The target was an AIG2 family protein from bacteria.

Target sequence: MNKTDNEIYLRLFVYGTLKRGFWNHDRFCSRAVNIEPATTWGRLYHLPAGFPALEVPETCILAHGTADPIADARTQNSAELSGNAMAQPDGDWDLVHGELMTFANPAFDLPPIDRLEGFNPDGRSMYRRVLVTVSSENQIRPVWLYHYDLGHNGQRVASGQWNQA

Starting minibinder sequence: SEELKKQIKVVALLVPDFFKRLVEAKKQLKEAEAAEKAAGGGDSEEAKKAQEEAKEARDEHMIAGDTLHRAMALLMDFIKEYLSQ

Modelled complex:
């Protein structure tokens, strides 16, 4: 009886224009059933064109997004995290600050965001959706985010907080 | 650099993909707006459905435009960086 399909929620970590108070939030995130502050490891950039990019450590990627939001929510829920999953990774990484958003209907809620981010799991993508460990409210959880591993030509935001508007 | 050339190639291939999405989204928007107009502007179930479908088509057209614009901006930034080396 545990963990029924009726309670398959998807968690998304957002660090840029989807955050509360930014211009993509209301259109894409208004159906989120929970939003809370959160952190993850990465390198955050402000691109010259005025939007952010996040690179995450390759060793922190737990899974890659697919074309099936329900399957991806199940992958999220079945991921097992070690007790040190939020330990600082080797290398030059920052603690990135964003918001953890929970969606109760991922089959409806996620595809428009995938399209906005240019994520195409069966072909060429702009941003790619990956599962990583996120810390929020003194808990660690597997959470999806969009990363852009070609963004290092932007201005690094070493504070980990993108607040350009 | 070889990494930057690779980045340029990757993003340059995205532009026609996203342009195709924009063209299709614009076609779908025109059709949805015509159906909305034909259904009237009232509160019938047909009019409400047509209004919702037109809203969805406007959202998708905006998404496609925004995504294409961002891909082109990334490409231009990478090309500028490459030429500055």
């Amino acid at each position: 009886m545990n963990k029924t399909d009726n309670e398959i929620y998807l968690r998304l970590f957002v660090y840029g224009t989807l955050k509360r108070g930014f211009w993509n939030h209301d259109r894409f995130c208004s159906r989120a059933v929970n939003i809370e502050p959160a952190t993850t490891w990465g390198r955050l950039y402000h691109l010259p064109a005025g939007f952010p990019a996040l690179e995450v450590p390759e060793t922190c990627i737990l899974a890659h997004g697919t074309a099936d939001p329900i399957a991806d929510a199940r992958t999220q829920n079945s991921a097992e995290l070690s007790g040190n999953a939020m330990a600082q990774p080797d290398g030059d990484w920052d603690l990135v600050h964003g918001e953890l958003m929970t969606f109760a209907n991922p089959a409806f809620d996620l595809p428009p965001i995938d399209r906005l981010e240019g994520f195409n799991p069966d072909g060429r993508s702009m941003y790619r959706r990956v599962l990583v460990t996120v810390s929020s409210e003194n808990q660690i959880r597997p959470v999806w985010l969009y990363h852009y591993d070609l963004g290092h030509n932007g201005q690094r935001v070493a504070s980990g907080q993108w607040n350009q508007a | 650099s070889e990494e930057l050339k690779k980045q340029i190639k990757v993003v340059a291939l995205l532009v026609p993909d996203f342009f195709k999405r924009l063209v299709e989204a614009k076609k779908q928007l025109k059709e949805a707006e015509a159906a909305e107009k034909a259904a009237g502007g009232g509160d019938s179930e047909e009019a409400k459905k047509a209004q919702e479908e037109a809203k969805e088509a406007r959202d998708e057209h905006m998404i496609a435009g925004d995504t294409l614009h961002r891909a082109m901006a990334l490409l231009m930034d990478f090309i500028k960086e490459y030429l500055s080396q």

All structures were predicted, and computation rather than experiment decided whether a change strengthened binding, weakened it or left it alone.

The first mutant, L74N, ranked far lower than the starting design, which remained the baseline. On the binder's second helix, L74 had packed against the target's F51, M126 and Y148, whereas the mutant could not be placed reliably. A polar amide was probably a poor substitute for leucine among these aromatic and sulfur-containing side chains.

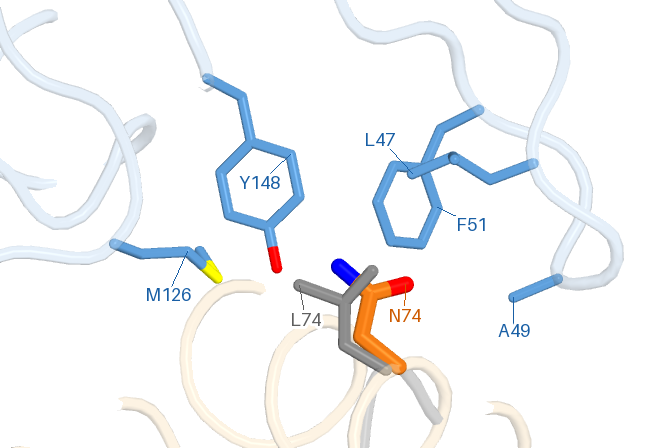
L74N is overlaid on the earlier pose near F51, M126 and Y148, with the old side chain gray, the new one orange and target residues blue. Dashes in these pictures mark polar contacts in a single prediction; the text follows the consensus of the predictions, so the two can differ.

E60G/R70Q/A71K/L74K, all in helix 2, was also far inferior by the score. Binder E60 had formed a salt bridge with target R115, R70 had lain against F51 and M126 while hydrogen bonding to the L116 backbone, and A71 had grazed M126. No dependable pose emerged. Putting a charge in place of L74 was a plausible cause, but the four mutations could not be separated.

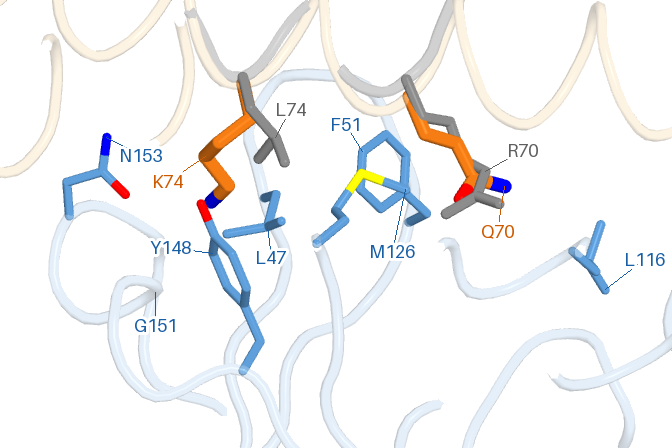
L74K and R70Q are overlaid on the earlier pose near target F51, L116, M126 and Y148.

V10Y, in helix 1, was predicted to bind more tightly and became the baseline. Valine had reached only the target's L150. Tyrosine kept that contact, packed against R124, and hydrogen bonded to R128 and the backbone of S125. A long aromatic side chain with a polar tip apparently suited this mixed surface, even though binder F78 lost its packing against Y148.

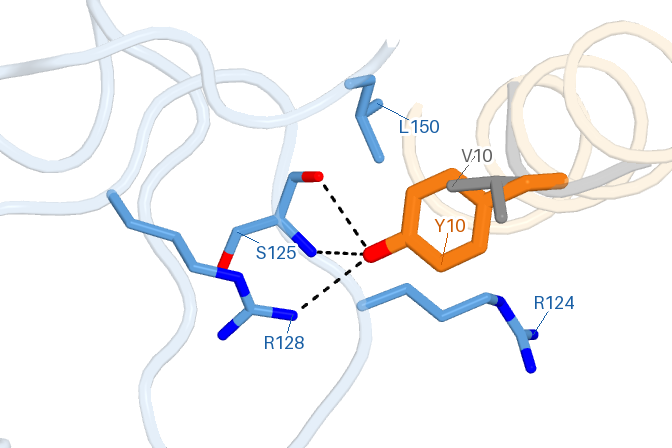
V10Y is shown with target R124, S125, R128 and L150.

L13K/R70K/L74V was expected to hurt and was discarded. In helix 1, K13 still rested on target R124, while K70 and V74 both stayed against F51 and M126. However, position 70 lost its hydrogen bond to the L116 backbone, and binder D77 lost one to the A49 backbone. Those losses, a smaller side chain at 74 or a positive charge beside R124 could each have contributed.

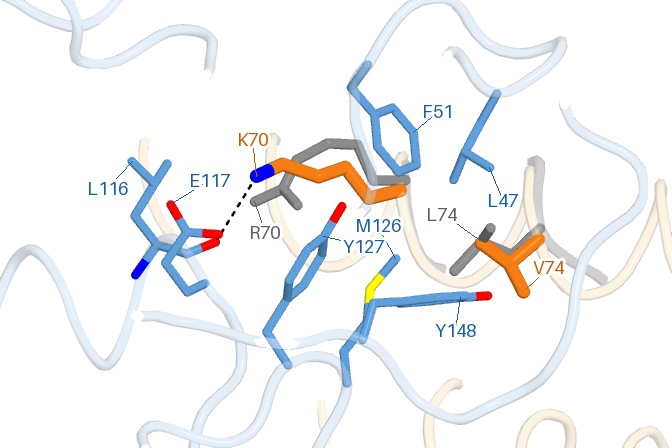
R70K and L74V are shown near target F51, L116 and M126.

E52Q left the ranking essentially unchanged, and the baseline stood. Neither glutamate nor glutamine at this helix 2 position made lasting contact with the target, so removing the charge presumably had little to act on.

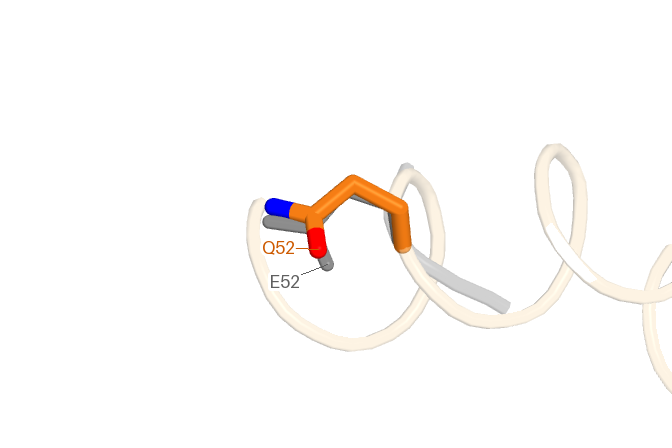
E52Q is shown with no target residue close enough to draw.

L74W was predicted to destabilize the complex and was not kept. Leucine had packed against target F51 and M126; tryptophan retained M126 but traded F51 for L47 and Y148. Elsewhere, binder E81 gained contact with N153, while Y10 lost its hydrogen bond to R128. Together with L74N, this suggested that the site needed the right size and shape as well as hydrophobicity.

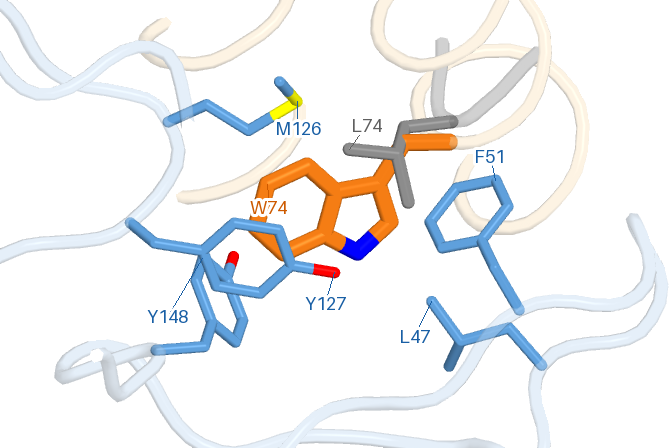
L74W is shown among target L47, F51, M126 and Y148.

L13N/D77Q/F78L ranked about level with the baseline and did not replace it. N13 still packed on target R124 and added a backbone hydrogen bond to it. Late in helix 2, Q77 stayed against P48 but gave up the bond to the A49 backbone, and position 78 remained marginal. Binder E81 picked up N153 as Y10 let go of L150. These small gains and losses may have cancelled.

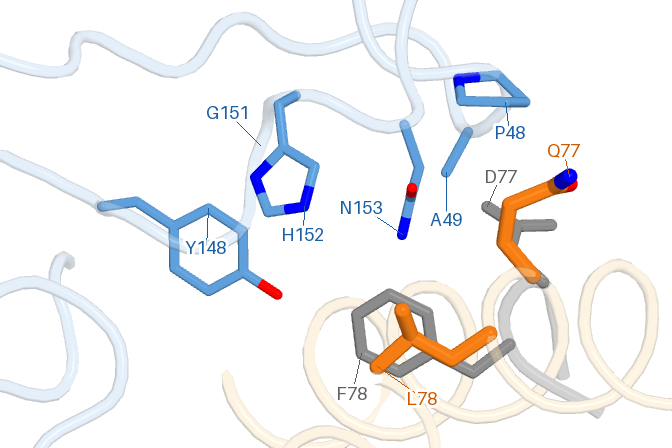
D77Q and F78L are shown near target P48, A49 and N153.

R21Q/E56K/I63A ranked higher and was carried forward. In helix 1, R21 had packed on target R115 and bonded to its backbone; Q21 instead hydrogen bonded to N120, removing a positive charge from beside an arginine. In helix 2, K56 reached F108, where glutamate had made no stable contact. A63 kept isoleucine's partners F28, R115 and L116, while binder D59, E60 and D66 gained packing against R27, P112 and L116, respectively, though E60 no longer packed on R115. The smaller alanine may have let the helix settle closer, but its contribution was not isolated.

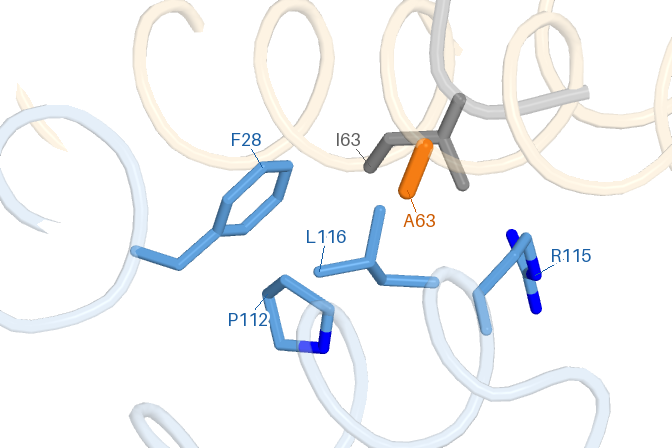
I63A is shown with target F28, P112, R115 and L116.

E52Q/E60M/D66I/D77S, again all in helix 2, was superior by the score and became the next baseline. M60 surrendered the salt bridge to target R115 but packed along P111, P112 and R115. I66 added F28 to the L116 contact that aspartate had made. Q52 now rested on F108, and binder K56 gained contacts with P111 and the A107 backbone. S77 largely withdrew from P48 and A49. Covering nonpolar surface with methionine and isoleucine instead of acids was a likely benefit, although only the combination was tested.

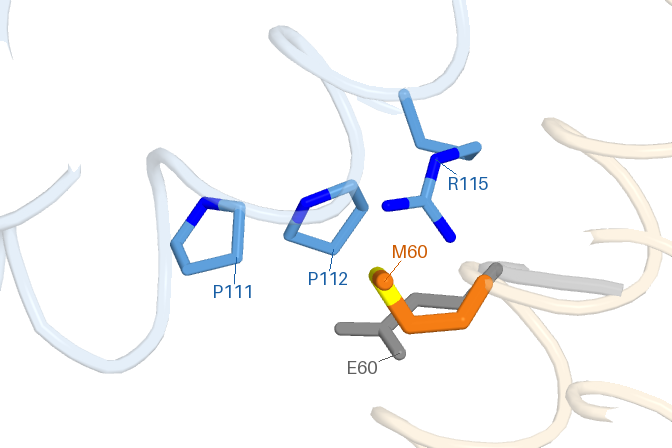
E60M is shown against target P111, P112 and R115.

Q7N/L13G/A63I was predicted to bind much more weakly and was dropped. In helix 1, N7 and G13 scarcely reached target G151 and R124, on which their predecessors had packed. I63 added P112 to alanine's contacts, yet binder Q21, Q52 and K56 lost interactions with R115, F108 and A107, respectively. Isoleucine had been accommodated in earlier designs but may have crowded this remodelled interface; glycine may also have loosened helix 1.

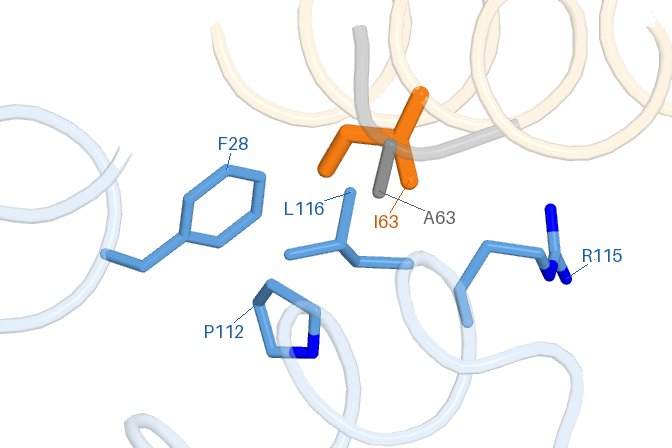
A63I is shown with target F28, P112, R115 and L116.

K55E/R58V/R70K/F78L made no appreciable difference to the ranking, so the baseline was retained. Positions 55 and 58 of helix 2 had only brushed the target near R27. K70 preserved packing on F51 and M126 and exchanged arginine's hydrogen bond to T17 for one to the L116 backbone, plus a salt bridge with E117. L78 lost most of phenylalanine's contact with H152 and N153. Lysine thus seemed a workable alternative at 70.

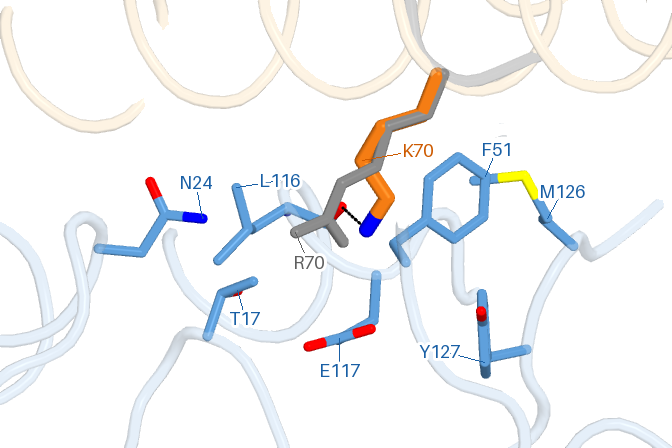
R70K is shown near target T17, F51, L116, E117 and M126.

Q21N was expected neither to help nor to hurt and was not adopted. The shorter amide still packed against target R115 but lost the hydrogen bonds to R115 and N120. Because this mutation stood alone, those bonds appeared to contribute little.

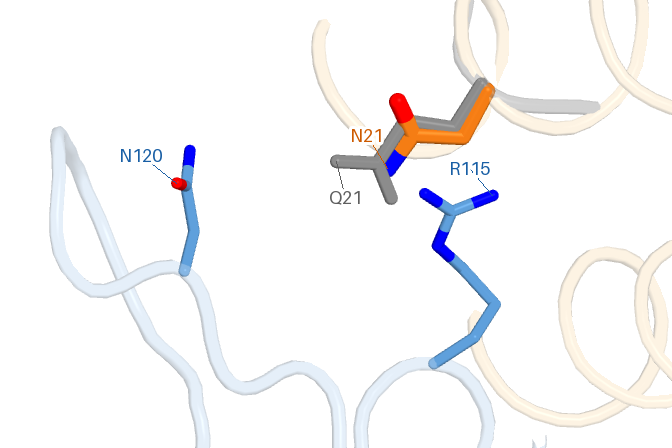
Q21N is shown beside target R115 and N120.

Q7K/Q21K/K55E/R70K likewise scored about the same, leaving the baseline in place. K7 maintained contact with target G151, and E55 stayed at the fringe. K21 lost glutamine's hydrogen bonds and brought a like charge close to R115, while K70 again paired with E117. The salt bridge might have offset the repulsion, or both might have mattered little.

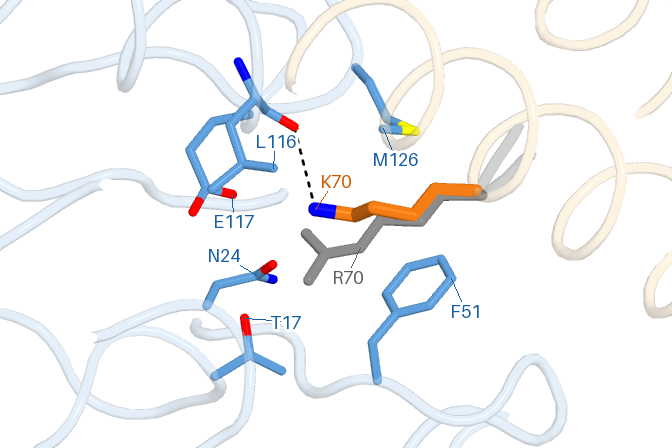
R70K is shown with target T17, F51, L116, E117 and M126.

K55Y/A73G/S77K/E81A ranked alongside the baseline and was set aside. Along helix 2, Y55 reached target F108 as binder Q52 lost it, and G73, like alanine, hardly met A49. K77 packed against P48 and A49, and binder L74 gained L47, A49 and F51, but A81 forfeited glutamate's hydrogen bond and packing with N153. Contacts were rearranged without a net predicted benefit.

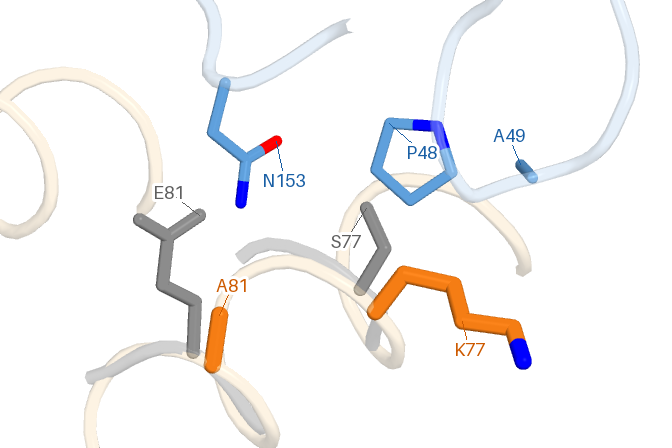
S77K and E81A are shown near target P48, A49 and N153.

K55A was neutral by the score, and the baseline again stood. Lysine had only skimmed target R27 and S30, and alanine made no persistent contact. Binder Q52 also slipped off F108, which suggested that neither position carried much of the interface.

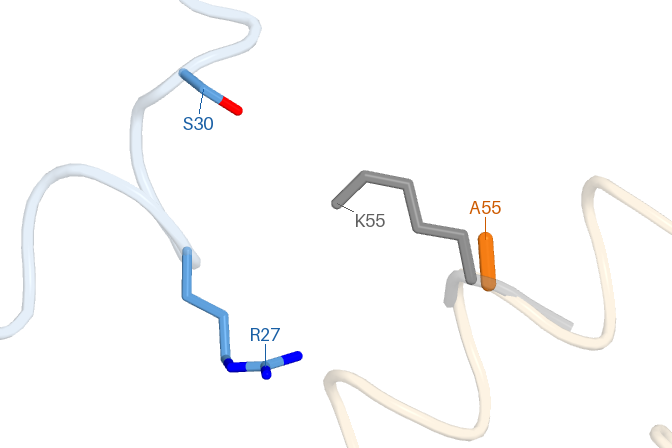
K55A is shown near target R27 and S30.

L14Y/F18D/T67Y/R70K ranked far lower and was rejected. In helix 1, L14 had packed on target R124, S125 and M126, and F18 on G118 and M126. In helix 2, T67 had hydrogen bonded to the backbones of R115 and L116, and R70 to T17. The mutant's placement was too uncertain to assign contacts. Since R70K had been tolerated in other combinations, the likelier causes were the charge at 18 or the added bulk at 14 and 67.

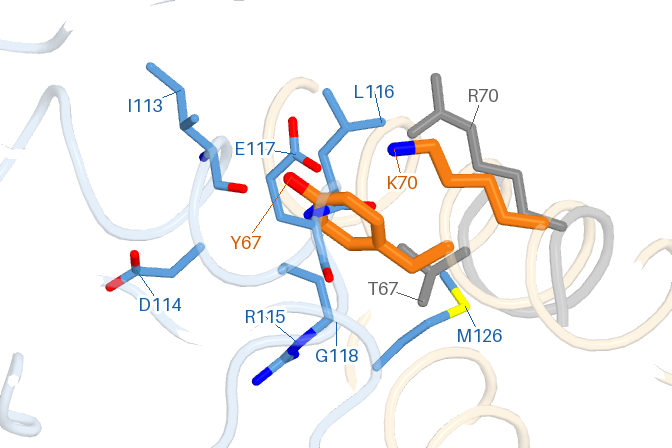
R70K and T67Y are overlaid on the earlier pose near target R115, L116, E117 and M126.

The best design therefore combined V10Y/R21Q/E52Q/E56K/E60M/I63A/D66I/D77S. It ranked far higher than the start, and its interface was predicted with confidence.

Final sequence: SEELKKQIKYVALLVPDFFKQLVEAKKQLKEAEAAEKAAGGGDSEEAKKAQQEAKKARDMHMAAGITLHRAMALLMSFIKEYLSQ

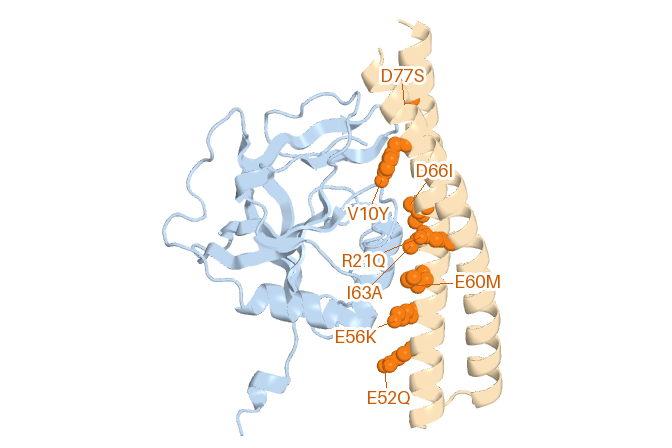
The final complex is shown with the target pale blue, the binder pale orange and the side chains that differ from the start as orange spheres.

Overall, the predictions favored nonpolar packing around target M126, supplied by binder L14, F18, L74 and a long, positively charged side chain at 70. At 10 they preferred tyrosine, which spanned R124 and L150 and bonded to the S125 backbone. Against the target's F28 and its P111 to L116 stretch, they favored hydrophobic side chains at 60 and 66 with a small one at 63, though that evidence came from combined mutations. Binder K56 covered F108, and D17, D59 and T67 provided polar anchors to R124, R27 and the R115 and L116 backbone, none of them tested alone. Positions 21, 55 and 77 tolerated variety.

The clearest changes to avoid were a polar or oversized side chain at 74. Less certainly, the predictions argued against trimming 7 and 13 while enlarging 63, and against combining a charge at 18 with extra bulk at 14 and 67.